Side-chain changes in a minibinder against a four-helix bundle copper-binding protein

The target, a four-helix bundle copper-binding protein from Cytophagales: MKNEVTSCVDACLNCYKLCLDCAHECIKMADEHMLDCVQNCLDCAELCSLCARFSATDSPYAKRLCEMCADVCNACAAECEKHNHAHCQACAEACRTCAAECMAMA

The starting binder, 78 residues long: GVKEEVKSNKRTFRFLNRVLMKHGHYWRKVKRAYFKSGSEELYKELKIAIEIYDFLLIKTVIAYLMYADAKEKYEKAN

Co-folded model of the target and the binder:
Amino acid sequence: MKNEVTSCVDACLNCYKLCLDCAHECIKMADEHMLDCVQNCLDCAELCSLCARFSATDSPYAKRLCEMCADVCNACAAECEKHNHAHCQACAEACRTCAAECMAMA
Amino acid sequence: GVKEEVKSNKRTFRFLNRVLMKHGHYWRKVKRAYFKSGSEELYKELKIAIEIYDFLLIKTVIAYLMYADAKEKYEKAN
């Protein structure tokens, strides 16, 4: 069975991947309406990658980072939910899941 | 001691945050210019600016976490 740490790490890595995909697709579109989405996705991706690393290695900073990551993921989800694109909706769902897992770890 | 650790970590965080904010202004300017034009030259510049921003963001977050941890320890002891 998955434990709480493994579940959080998996959610963070999935969120990292989908946020990078979303940011990349938005950059390829070059649509000014997506500027905030790109910013949020890039910030969220980096926080998630760090959160996965610190959680997996039992860093003394993992709990505080998870709190920050949850906030950033929820903000990213809220931004992505505004846009009717498959990559935005997929990213938003991953961000909501990651935020919930991070809060459980905090 | 712990008080000196807080001061040192605070200085490191403030320095990195200043660098991050300065680069942040630059990369957001490049981003807006690219999204307006679709220029291949700006796309290349944007990719590099993003990589630098991502690197600076991670370093600044780590510095913040170290500062916040040291500050909490100091407050608990005093």
């Amino acid at each position: 069975m998955k434990n709480e740490v493994t579940s959080c790490v998996d959610a963070c890595l999935n969120c990292y991947k989908l946020c990078l995909d979303c940011a990349h697709e938005c950059i390829k579109m070059a649509d000014e309406h997506m500027l905030d989405c790109v910013q949020n996705c890039l910030d969220c991706a980096e926080l998630c990658s760090l959160c996965a690393r610190f959680s997996a290695t039992d860093s003394p900073y993992a709990k505080r980072l998870c709190e920050m990551c949850a906030d950033v993921c929820n903000a990213c989800a809220a931004e992505c939910e505004k846009h009717n694109h498959a990559h935005c909706q997929a990213c938003a769902e991953a961000c909501r899941t990651c935020a919930a897992e991070c809060m459980a770890m905090a | 001691g712990v008080k000196e650790e807080v001061k040192s970590n605070k200085r490191t965080f403030r320095f990195l945050n200043r660098v991050l904010m300065k680069h942040g202004h630059y990369w957001r300017k490049v981003k807006r210019a690219y999204f307006k034009s679709g220029s291949e030259e700006l796309y290349k510049e944007l990719k590099i600016a993003i990589e630098i921003y991502d690197f600076l963001l991670i370093k600044t977050v780590i510095a913040y976490l170290m500062y916040a941890d040291a500050k909490e320890k100091y407050e608990k002891a005093n």

The site is a mostly helical surface of the target. I27, A30, L35 and V38 form a nonpolar patch at one end, and L50, F54, Y61 and L65 form another at the other. Between them, L42 lies among the polar Q39 and the acidic D43 and E46. The binder covers this surface with helices 1 and 2.

All structures and outcomes here come from computer prediction, with nothing measured in the lab. Each candidate is made from, and compared with, the best design so far, called the parent.

Q: What does L46→A in the binder's helix 2 do?

A: Predicted binding is far weaker, and the parent stays. Binder L46 only grazes target I27, so direct contact does little to explain why the alanine candidate cannot be placed reliably on the target. The leucine may support the binder's own structure near the interface.

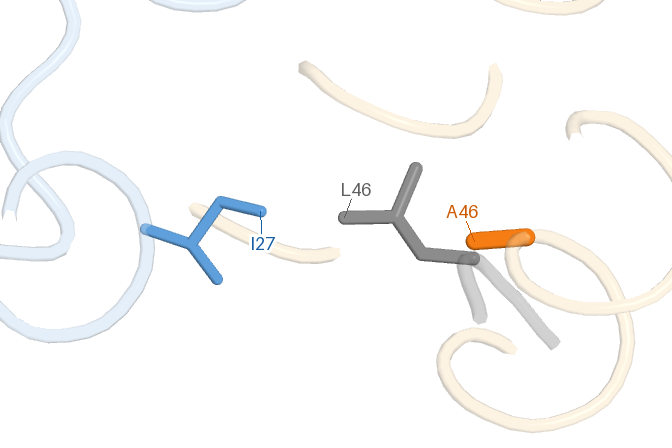
Binder L46→A near target I27, with the old side chain in gray, the new one in orange and the target residue in blue. The close-ups each come from a single predicted structure, whose polar contacts are dashed; a bond that most other predictions lack is treated as absent in the text.

Q: How does D54→F in helix 2 fare?

A: Computed binding goes up, and this candidate becomes the parent. The aspartate sits against target E46, putting like charges together. Phenylalanine still touches E46 and also reaches target L42, although binder L57 loses contact with target D43. The gain plausibly reflects both less repulsion and added nonpolar contact.

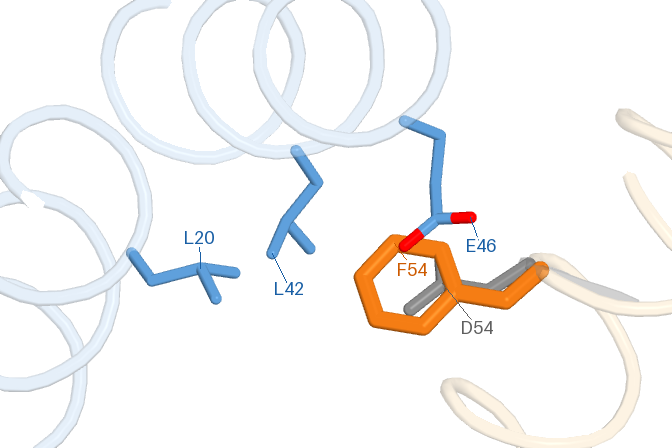
Binder D54→F with target L20, L42 and E46.

Q: What happens with F35→D in helix 1?

A: It scores far below the parent and is dropped. The phenylalanine ring nestles among target C26, I27, A30, D31, E32, L35 and V38. With aspartate, no dependable bound arrangement emerges. A short, charged side chain probably cannot fill this largely nonpolar pocket, and the acidic D31 and E32 may repel it.

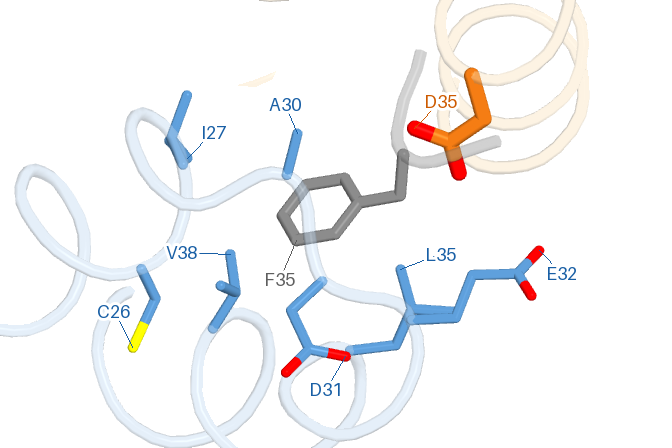
Binder F35→D, overlaid on the parent's pose, among target C26, I27, A30, D31, E32, L35 and V38.

Q: And Y34→S, one position earlier?

A: Predicted affinity decreases sharply, so tyrosine stays. It lies against target I27 and A30 and hydrogen bonds to the I27 backbone. Serine keeps no lasting contact, and binder F35 also loses touch with target C26 and V38. The tyrosine seems both to grip the target and to help seat its neighbor.

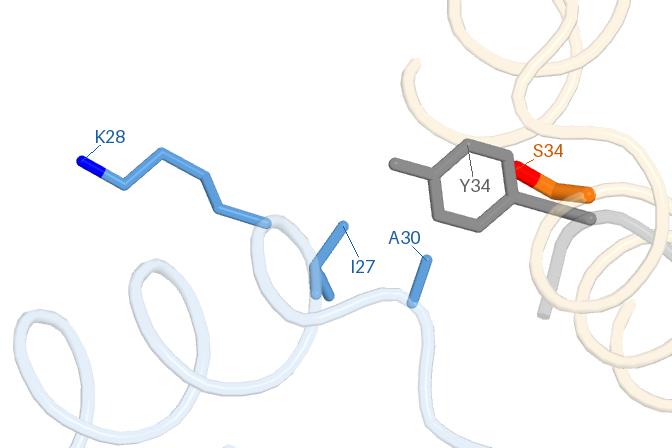
Binder Y34→S beside target I27, K28 and A30.

Q: What comes of I58→E in helix 2?

A: The change is computed to be favorable and is carried forward. Isoleucine rests on target E46 and L50. Glutamate keeps the L50 contact and adds a salt bridge to target R53, while binder F54 now reaches target L20. These gains apparently outweigh placing a negative charge near target E46.

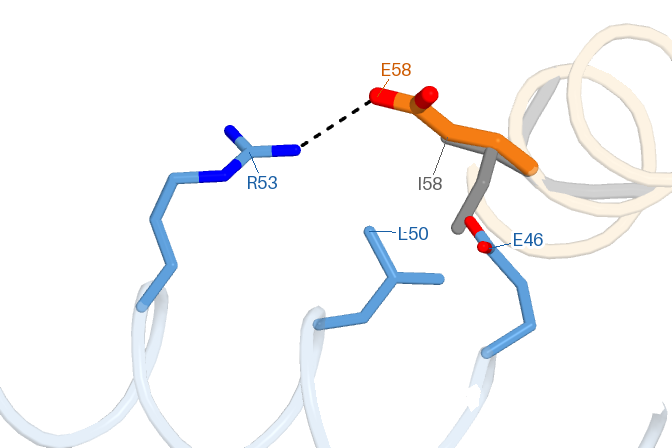
Binder I58→E with target E46, L50 and R53.

Q: How does F54→L in the binder's helix 2 compare?

A: Predicted binding is stronger, making this the new parent. Leucine keeps the contact with target L42 and gives up those with L20 and E46. Nearby, binder L57, E58 and I62 gain contacts with target D43, E46 and L50, respectively. Leucine is uncharged like phenylalanine, and its smaller size may let the rest of the helix settle more closely.

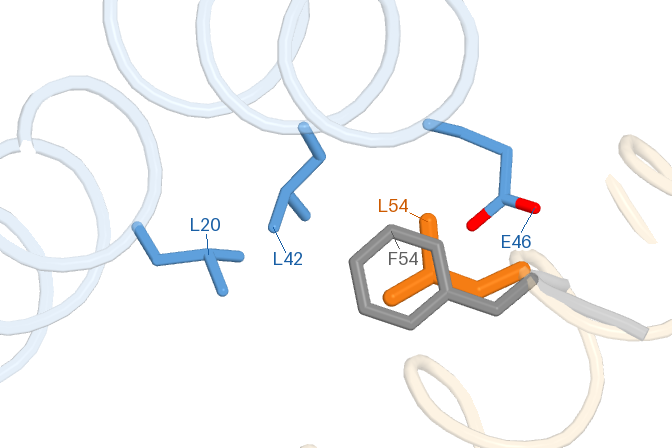
Binder F54→L with target L20, L42 and E46.

Q: What is the effect of W27→L in helix 1?

A: Computed binding is about the same, and the parent stays. Tryptophan covers target Q39 and L42, whereas leucine merely brushes Q39. Binder K31 shifts its hydrogen bond from the target L35 backbone to Q39, replacing that of binder R28, and binder F35 loses target C26. The large ring appears dispensable, perhaps because its neighbors adjust.

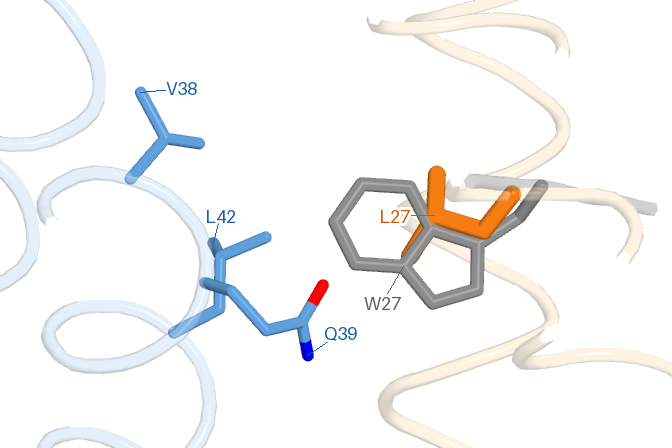
Binder W27→L near target V38, Q39 and L42.

Q: What about V2→L, at the start of helix 1?

A: It scores level with the parent and is not kept. Neither side chain has a persistent contact with the target, which fits a neutral result.

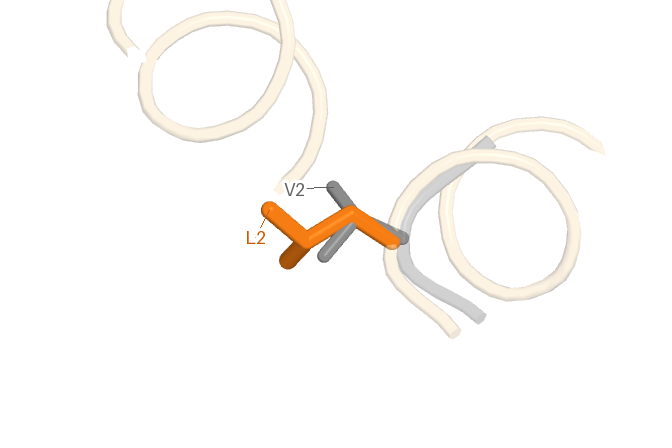
Binder V2→L, with no target residue near enough to show.

Q: How does R32→K in helix 1 turn out?

A: Predicted affinity hardly moves, so arginine remains. Both side chains are long and positive, and both only skim target E32 and L35.

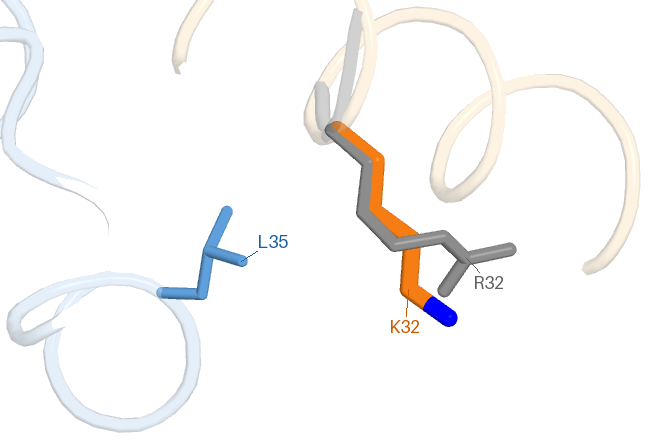
Binder R32→K beside target L35.

Q: What follows from Y53→F in helix 2?

A: Computed binding goes down steeply, and the change is dropped. Tyrosine hydrogen bonds to target Q39 and D43 and leans against D43. Phenylalanine, lacking the hydroxyl, makes only glancing contact with Q39, L42 and D43. Binder K31 also replaces binder R28 on Q39, letting go of target V38 and the L35 backbone. The hydroxyl is likely a key anchor in the polar middle of the site.

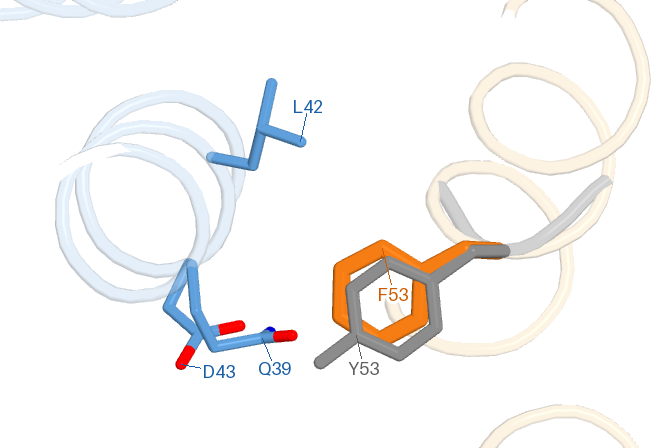
Binder Y53→F with target Q39, L42 and D43.

Q: What does the charge reversal E58→R in helix 2 do?

A: Predicted binding is essentially unchanged, and glutamate stays. Arginine still touches target E46 and L50, but now forms its salt bridge with E46 and meets a like charge in R53, mirroring glutamate. It also hydrogen bonds to target S49, and bonds around target Q39 rearrange. With opposite target charges flanking this position, either sign can apparently find a partner.

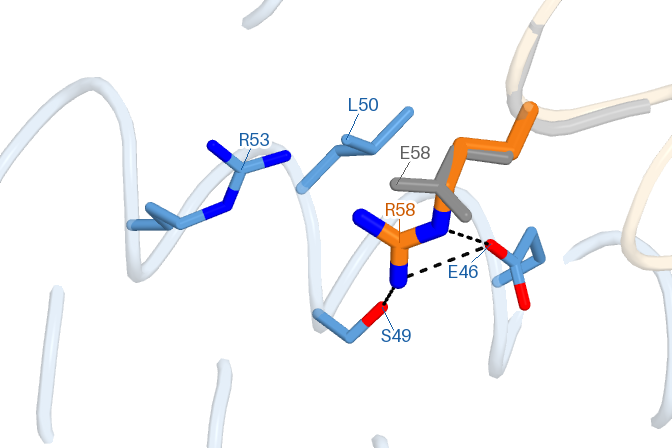
Binder E58→R among target E46, S49, L50 and R53.

Q: How does L65→E in the binder's helix 2 fare?

A: It is computed to be highly unfavorable and is discarded. The leucine sits among target F54, Y61, R64 and L65, while the glutamate candidate has no trustworthy placement. Burying a charge in this mostly nonpolar patch probably costs more than pairing with R64 could repay.

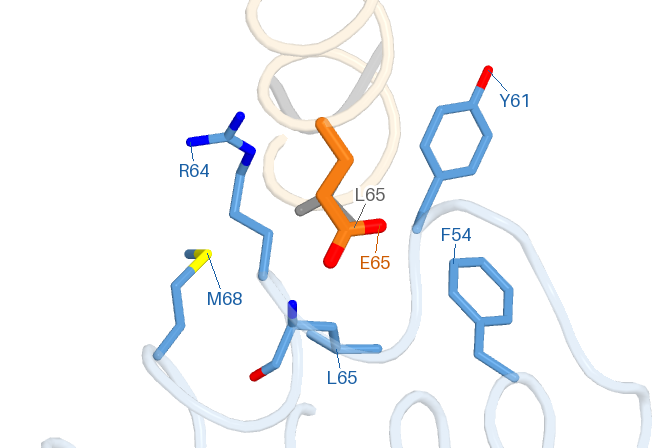
Binder L65→E, overlaid on the parent's pose, with target F54, Y61, R64, L65 and M68.

Q: What happens with R28→A in helix 1?

A: The candidate scores about even with the parent, which stays. Alanine loses arginine's hydrogen bond to target Q39, and binder K31 and F35 shed some contacts. However, binder W27 and K31 now hydrogen bond to Q39, which may compensate.

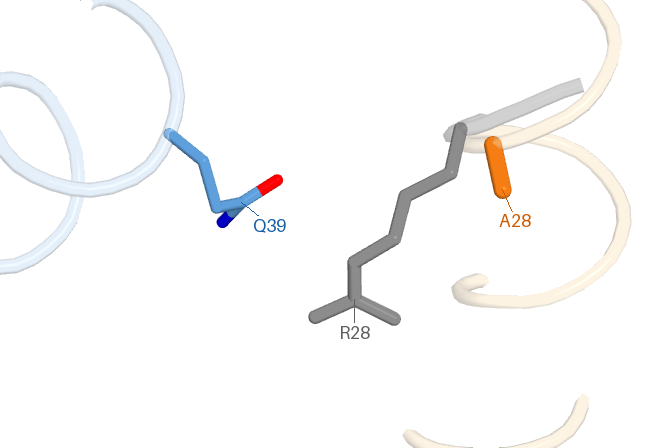
Binder R28→A near target Q39.

Q: And D69→H in helix 2?

A: Computed binding holds steady, and the change is not adopted. Aspartate and histidine both lie against target Y61, suggesting that this contact does not need a negative charge.

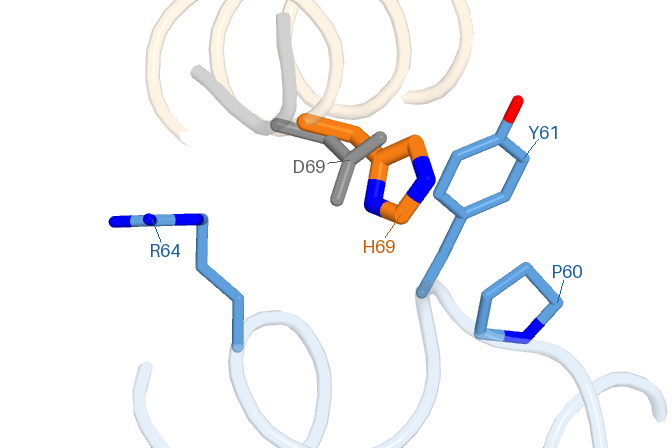
Binder D69→H with target P60, Y61 and R64.

Q: What is the effect of I62→V in helix 2?

A: Predicted affinity is much the same, so isoleucine remains. It presses on target L50 and F54, which the shorter valine scarcely reaches. Close contact here seems to contribute little.

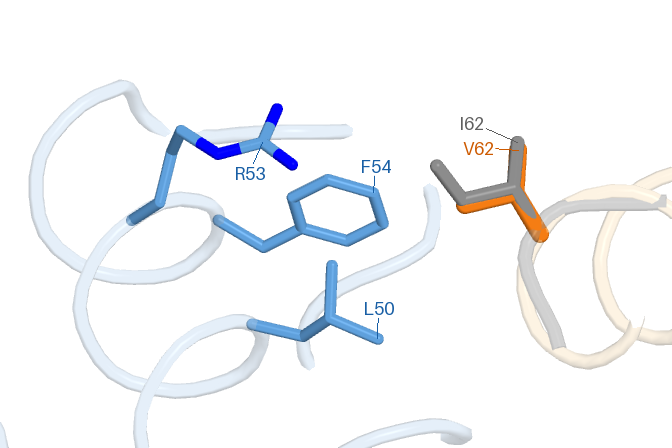
Binder I62→V with target L50, R53 and F54.

Q: How does M66→L in helix 2 compare?

A: The change is computed to be neutral, and the parent stays. Leucine takes over methionine's contact with target Y61, one nonpolar side chain standing in for another.

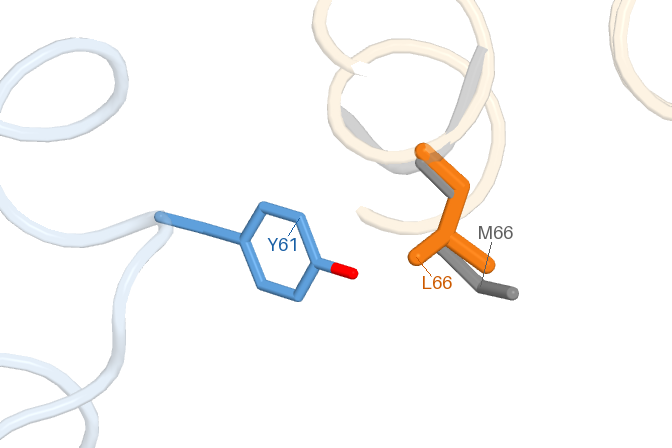
Binder M66→L beside target Y61.

Q: What about M66→V at the same position?

A: It scores on a par with the parent, so methionine is retained. The smaller valine still meets target Y61, suggesting that the exact size and shape matter little here.

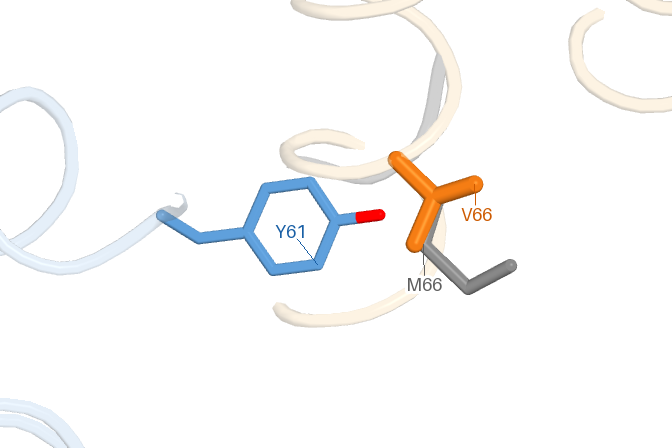
Binder M66→V beside target Y61.

The best design carries D54→L + I58→E, and its predicted binding is far stronger than the starting binder's, with a confidently modelled interface. Its sequence is: GVKEEVKSNKRTFRFLNRVLMKHGHYWRKVKRAYFKSGSEELYKELKIAIEIYLFLLEKTVIAYLMYADAKEKYEKAN

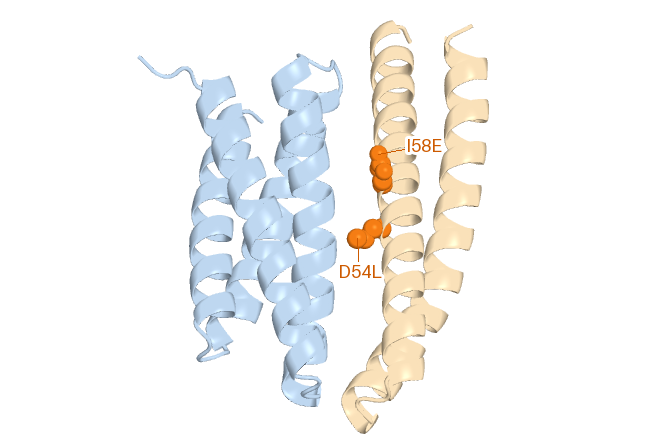
The whole final complex, with the target in pale blue, the binder in pale orange and the side chains that differ from the start as orange spheres.

Against this target, the predictions favor a binder anchored at both ends of the site and in the middle. At one end, aromatic binder residues Y34 and F35 cover the patch around target I27 and A30. At the other, binder L65 supplies a nonpolar side chain against target F54 and Y61. Between them, binder Y53 needs its hydroxyl for target Q39 and D43. Leucine is also favored over alanine at binder position 46, possibly for structural support.

At binder position 54, the predictions prefer a medium-sized nonpolar side chain against target L42, with leucine ahead of phenylalanine and phenylalanine ahead of aspartate. Position 58 suits a long charged side chain of either sign, able to pair with target R53 or E46. Binder positions 2, 27, 28, 32, 62, 66 and 69 tolerate the single changes tried. For predicted binding, the things to avoid are acidic residues at binder positions 35, 54 and 65, small side chains at 34 and 46, and loss of the hydroxyl at 53.